A cysteine sits in a short loop just past a helix rich in glutamates, with a strand and a second helix close by. This patch belongs to a thiamine-binding protein domain-containing protein from Nitrospinota, and our binder is a 113-residue nanobody.

The target: MATFNVLIVAEFNGIAEEAEKEVFLRLEEACFERIPTLSRAWEIKLDAPDEAEAKNDAIEKFVNVCRTNPFELRMVVQSGTGLVIRRKKEFEP

The starting nanobody: QVQLQESGGGLVQPGGSLRLSCAASGTTSSFEVMGWYRQAPGKERELVASILSPRNIKYAESVEGRFTISRDNVKNTLYLQMNSLKPEDTAMYYCRDIFRDSWGQGTQVTVSS

Every structure and every change in binding described here is computed, and none is measured. Residues are numbered sequentially along each chain, without an antibody numbering scheme. Each candidate mutates the incumbent, the best nanobody so far, and is compared with it.

Would N56A disrupt predicted binding? In the binder's CDR2, N56 rests on the target's cysteine, C31, and hydrogen-bonds to the backbone of target K45. Yes, modelled binding suffers, and the starting design stays. The candidate has no reliable pose to inspect, but alanine may simply be too small to cover this surface.

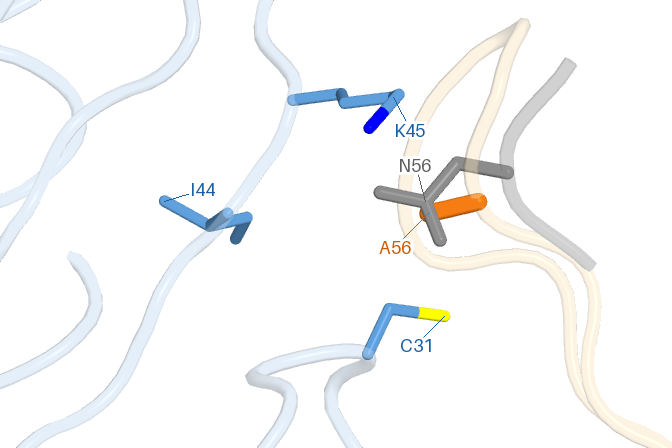
N56A overlaid on the earlier pose near C31, I44 and K45, with the old side chain in gray, the new one in orange and target residues in blue. Throughout, dashed lines are the polar contacts of just the one model drawn; the text counts only contacts that most of the models share.

Is predicted binding preserved with L52I? This CDR2 leucine lies against the target's C31 and I44. No, it is reduced, and again no dependable pose emerges. Isoleucine is just as hydrophobic but branches closer to the backbone, so shape is the likely problem.

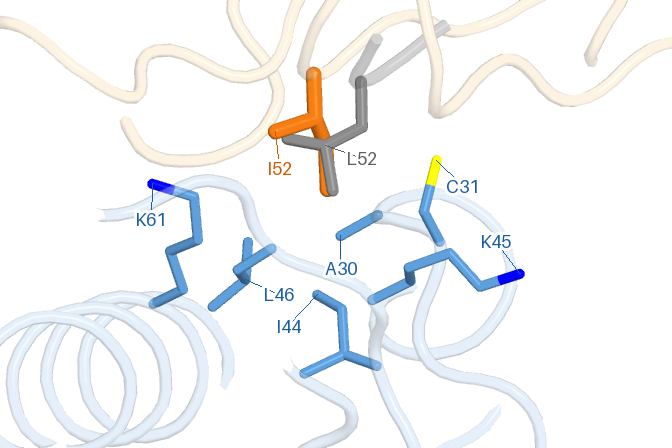
L52I beside target residues C31, I44, L46 and K61.

Would S53D hurt the binder's modelled grip? S53, also in CDR2, has no consistent contact with the target. No, the grip should hold steady, which leaves the incumbent in place. The aspartate lands near the like-charged target D47, and binder L52 slips off C31, at little apparent cost.

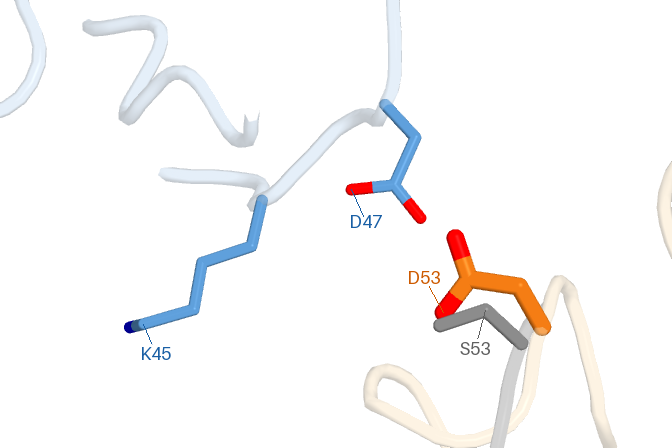
S53D with target residues K45 and D47.

Is S53R, which puts the opposite charge on that uninvolved serine, likely to make the binder stickier? No, the prediction is about the same. The arginine comes near the target's positive K61. Binder L52 gains contact with that lysine, while I98 loses a backbone hydrogen bond to target R26 and F99 leaves target A30. Neither charge at position 53 is kept.

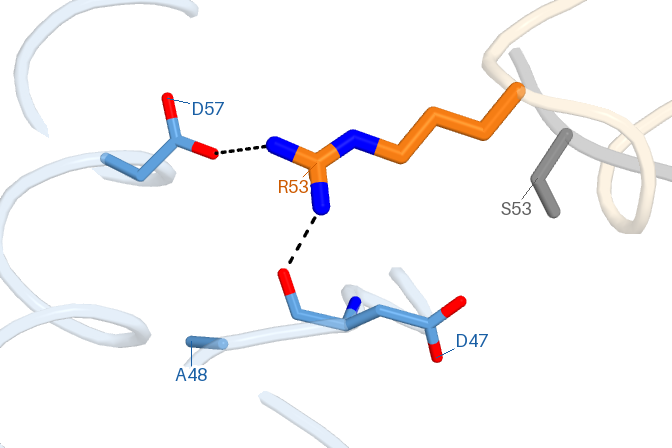
S53R with target residues D47, A48 and D57.

Does E32D reduce predicted affinity? The binder's E32, in CDR1, forms a salt bridge with target K61 but also sits near the acidic D57. No, it leaves it about as is, and the incumbent stands. The shorter aspartate keeps the bridge and avoids D57, a tidier arrangement that brings no clear benefit.

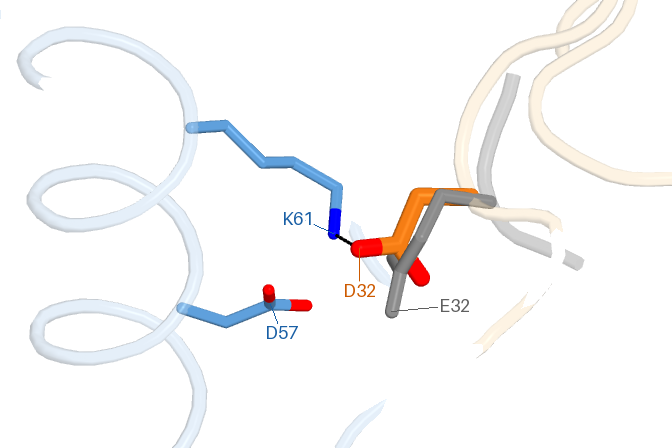
E32D with target residues D57 and K61.

Would F99T disrupt modelled binding? This CDR3 phenylalanine leans on the target's A30, K61 and V65. No, predicted binding improves greatly, and the candidate becomes the incumbent. T99 still touches K61, and its backbone hydrogen-bonds to target R26. Binder V33 and L52 now reach K61 too, and K58 meets C31. The bulky ring may have been keeping the rest of the nanobody from settling in.

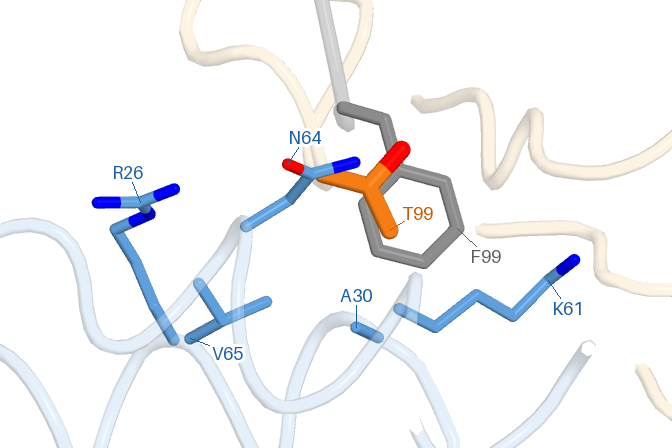
F99T among target residues R26, A30, K61, N64 and V65.

Is predicted binding preserved when L52K and T99Y arrive together? Binder L52 now touches the target's C31, I44, L46 and K61, while T99 engages R26 and K61. No, it falls sharply, with no trustworthy pose, and both are dropped. A lysine could be repelled by K61, and tyrosine restores a large ring at 99, but their effects cannot be separated.

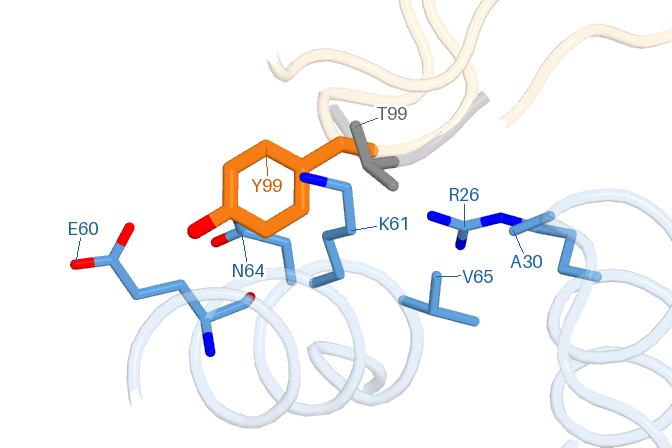
T99Y overlaid on the earlier pose near target residues R26, A30, K61 and V65.

Would D101Y hurt the modelled grip? The binder's D101, in CDR3, lies against target R26. Yes, it is expected to weaken it. The tyrosine hydrogen-bonds to R26 and to the target backbone at N64, V65 and R67, and packs against R26 and V65. Yet binder R96 loses its contact with R26, and T99 its backbone hydrogen bond there. The ring seems to win its contacts at its neighbors' expense.

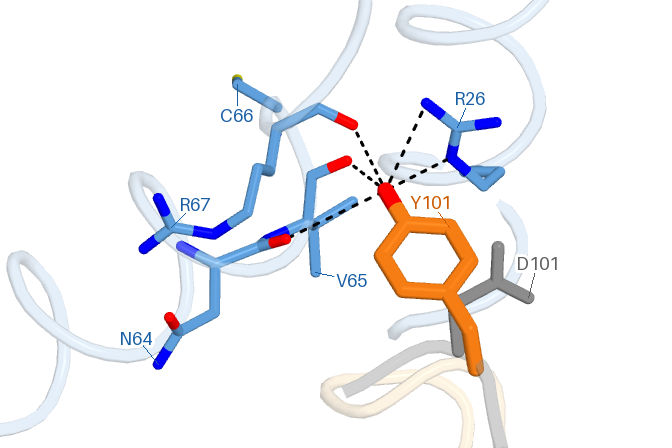
D101Y with target residues R26, N64, V65 and R67.

Is S50D likely to make the binder stickier? This CDR2 serine hydrogen-bonds to the backbone of target E29. No, it is predicted to be far less sticky, and no convincing pose is found. Aspartate probably cannot replace the hydroxyl as a hydrogen-bond donor, and it brings negative charge toward the target's E28 and E29.

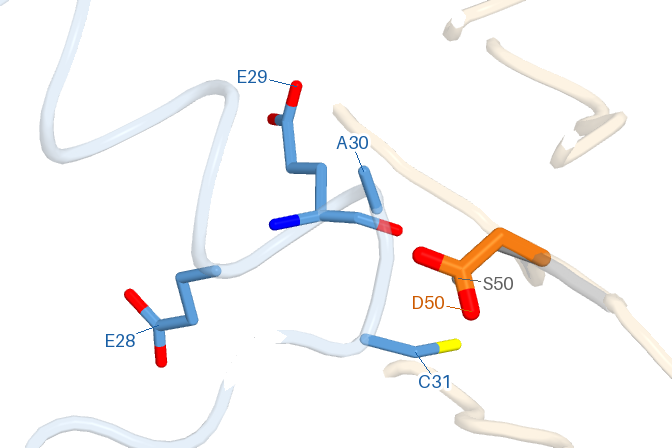
S50D overlaid on the earlier pose near target residues E28, E29, A30 and C31.

Does pairing R96D with I98W reduce predicted affinity? In CDR3, R96 forms a salt bridge with target E29 and lies against the like-charged R26. I98 covers the target's E29 and A30 and hydrogen-bonds to R26 through its backbone. Yes, the expected drop is large, and the pose is uncertain. Charge reversal beside E29, crowding by tryptophan, or both could be responsible.

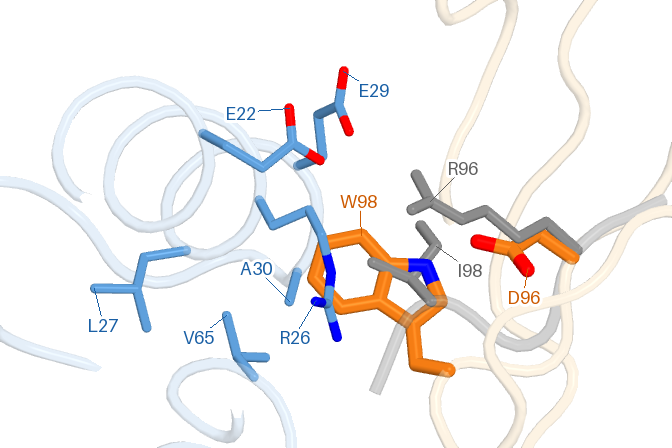
R96D and I98W overlaid on the earlier pose near target residues E22, R26, E29 and A30.

Would D101L disrupt predicted binding? The incumbent still has its aspartate resting on target R26. No, modelled binding looks undisturbed, though the leucine is not adopted. It touches R26 as well, while binder contacts from L52 to K61, N56 to K45 and R96 to R26 lapse. A negative charge at 101 appears dispensable.

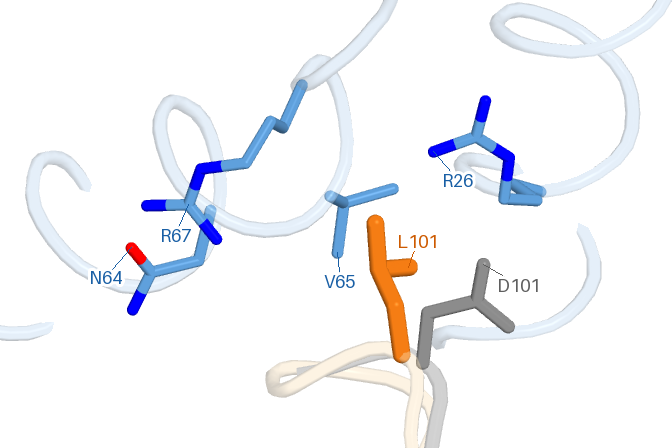
D101L with target residues R26, N64, V65 and R67.

Is predicted binding preserved with L52N? The leucine sits among the target's C31, I44, L46 and K61. It is preserved and improved, giving a new incumbent. Asparagine keeps touching C31 and K61 and adds hydrogen bonds to K61 and the backbone of target A30. Binder F31 reaches E60 and R55 reaches K45 and D47, although I98 leaves A30. A compact amide seems to satisfy polar groups that neither leucine nor isoleucine can.

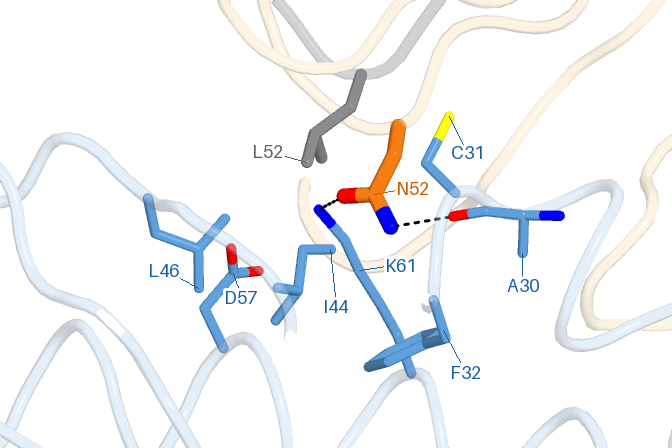
L52N among target residues A30, C31, I44, L46 and K61.

Would N56V with D101N hurt the modelled grip? Binder N56 touches the target's C31 and I44 and bonds to the K45 backbone, while D101 lies on R26, near the like-charged E22. No, the pair is predicted to improve it, and both are carried forward. V56 keeps the packing without the hydrogen bond, and N101 stays on R26 while hydrogen-bonding to E22. Binder R55 stops packing against K45 and D47, and T99 against K61. Valine plausibly suits the nonpolar patch and the amide removes a repulsion, but neither can be credited alone.

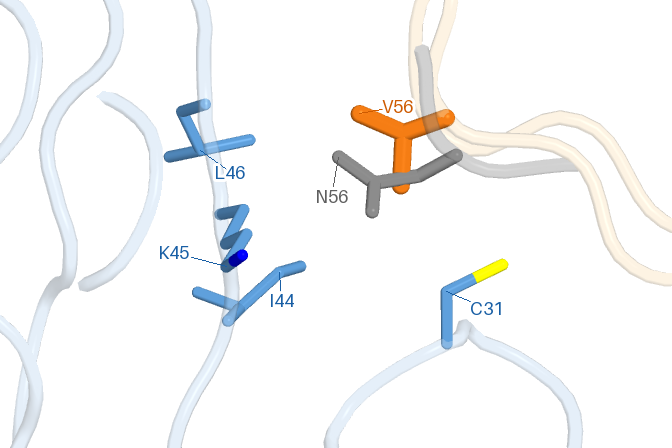
N56V with target residues C31, I44, K45 and L46.

Are S30N and E32I together likely to make the binder stickier? In the incumbent, both CDR1 residues only graze target K61. Yes, it is likely stickier, and this candidate takes over. N30 brushes the target's D57 and K61, and I32 brushes K61. Such faint contacts do not explain the gain.

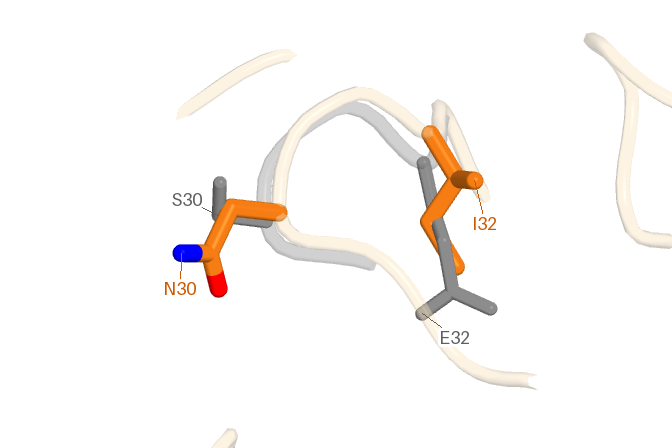
S30N and E32I, with no target residue close enough to be drawn.

Does combining K58N with N101Y reduce predicted affinity? The binder's K58, in CDR2, holds target E28 by a salt bridge and a hydrogen bond to its backbone. N101 bonds to E22 and touches R26. Yes, the computed loss is large. N58 keeps the backbone bond and touches C31 but gives up the bridge. Y101 bonds to the target's E22 and N69 and spreads over E22, R26 and T68. As with the earlier tyrosine, binder T99 loses its bond to R26, so either mutation could contribute.

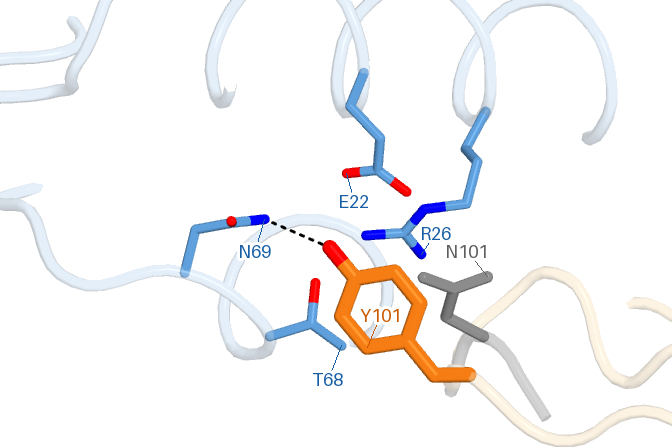
N101Y with target residues E22, R26, T68 and N69.

Would S50R disrupt predicted binding? The serine still hydrogen-bonds to the backbone of target E29. Yes, modelled binding weakens. The arginine bonds to the backbone of both E28 and E29 and touches C31, and binder V33, N52 and S53 gain contacts. However, the binder's framework Y37 lets go of E29, and F31 loses its backbone bond to target N64. A long side chain here probably shifts the whole fit.

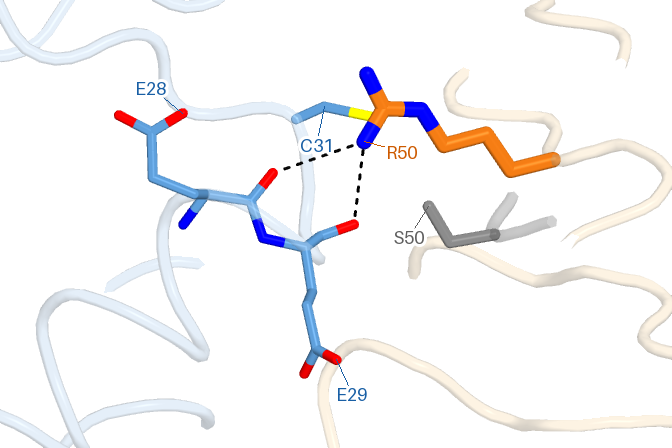
S50R with target residues E28, E29 and C31.

Is predicted binding preserved with R55E plus R100N? Binder R55, in CDR2, now has a salt bridge with target D47, while R100, in CDR3, only skims T68. No, it is reduced. E55 sets acid against acid at D47, and N100 stays marginal near R26 and T68. Binder F31 gains K61 but loses its bond to N64, and T99 leaves V65. The reversed charge is the natural suspect, though it is not tested alone.

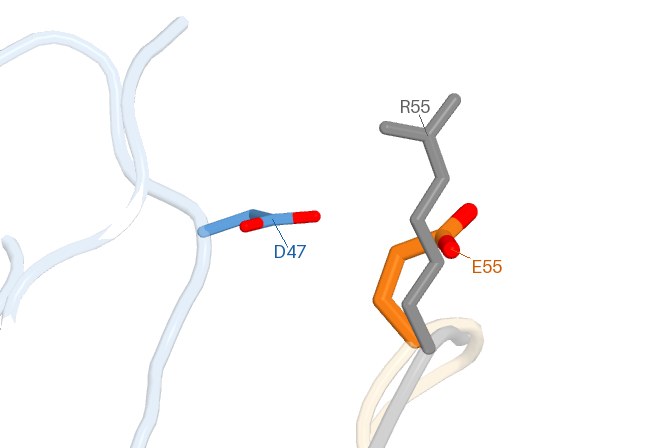
R55E beside target residue D47.

Would I57Y hurt the modelled grip? This CDR2 isoleucine hardly reaches target C31. No, predicted binding holds steady, and the incumbent remains. Tyrosine is equally peripheral, and new packing of binder K58 against E29 and C31 makes no evident difference.

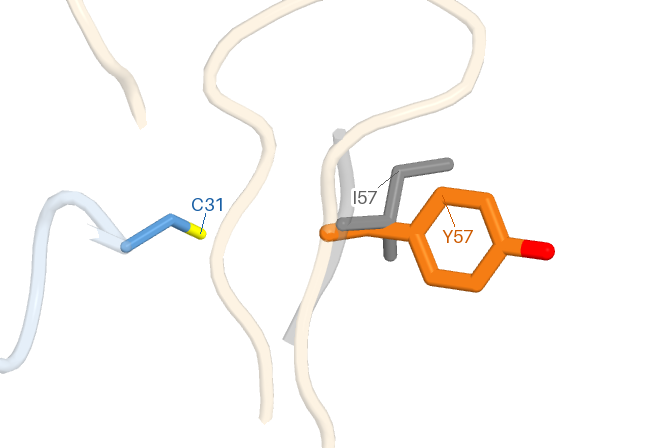
I57Y near target residue C31.

The best design overall carries S30N, E32I, L52N, N56V, F99T and D101N. It has a confidently modelled interface and is predicted to bind far better than the start.

Its sequence: QVQLQESGGGLVQPGGSLRLSCAASGTTSNFIVMGWYRQAPGKERELVASINSPRVIKYAESVEGRFTISRDNVKNTLYLQMNSLKPEDTAMYYCRDITRNSWGQGTQVTVSS

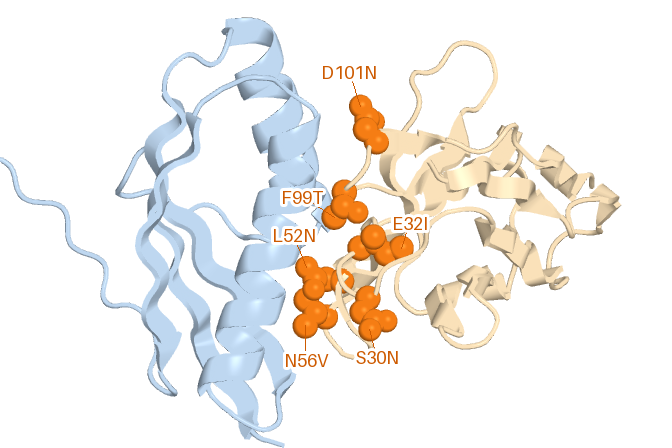
The final complex, with the target in pale blue, the binder in pale orange and side chains that differ from the start as orange spheres.

So what does this target want? The predictions favor a binder that surrounds target E29, with Y37 and L47 from the framework, a small hydroxyl at 50 and a positive R96. Target E28 and D47 are also met by positive partners, K58 and R55. Around target C31, the models prefer a compact amide at 52, bonding to A30 and K61, and enough side chain at 56, such as valine, to cover I44 and L46. Target R26 takes backbone hydrogen bonds from binder I98 and a small T99, while a neutral amide at 101 suits nearby E22. Binder F31 and V33 rest on the second helix.

The predictions argue against acids facing the target's acidic patches, large rings at 99 or 101, a long side chain at 50, isoleucine at 52 and alanine at 56. Binder positions 53 and 57 look tolerant. Above all, they favor side chains that fit without displacing their neighbors' contacts.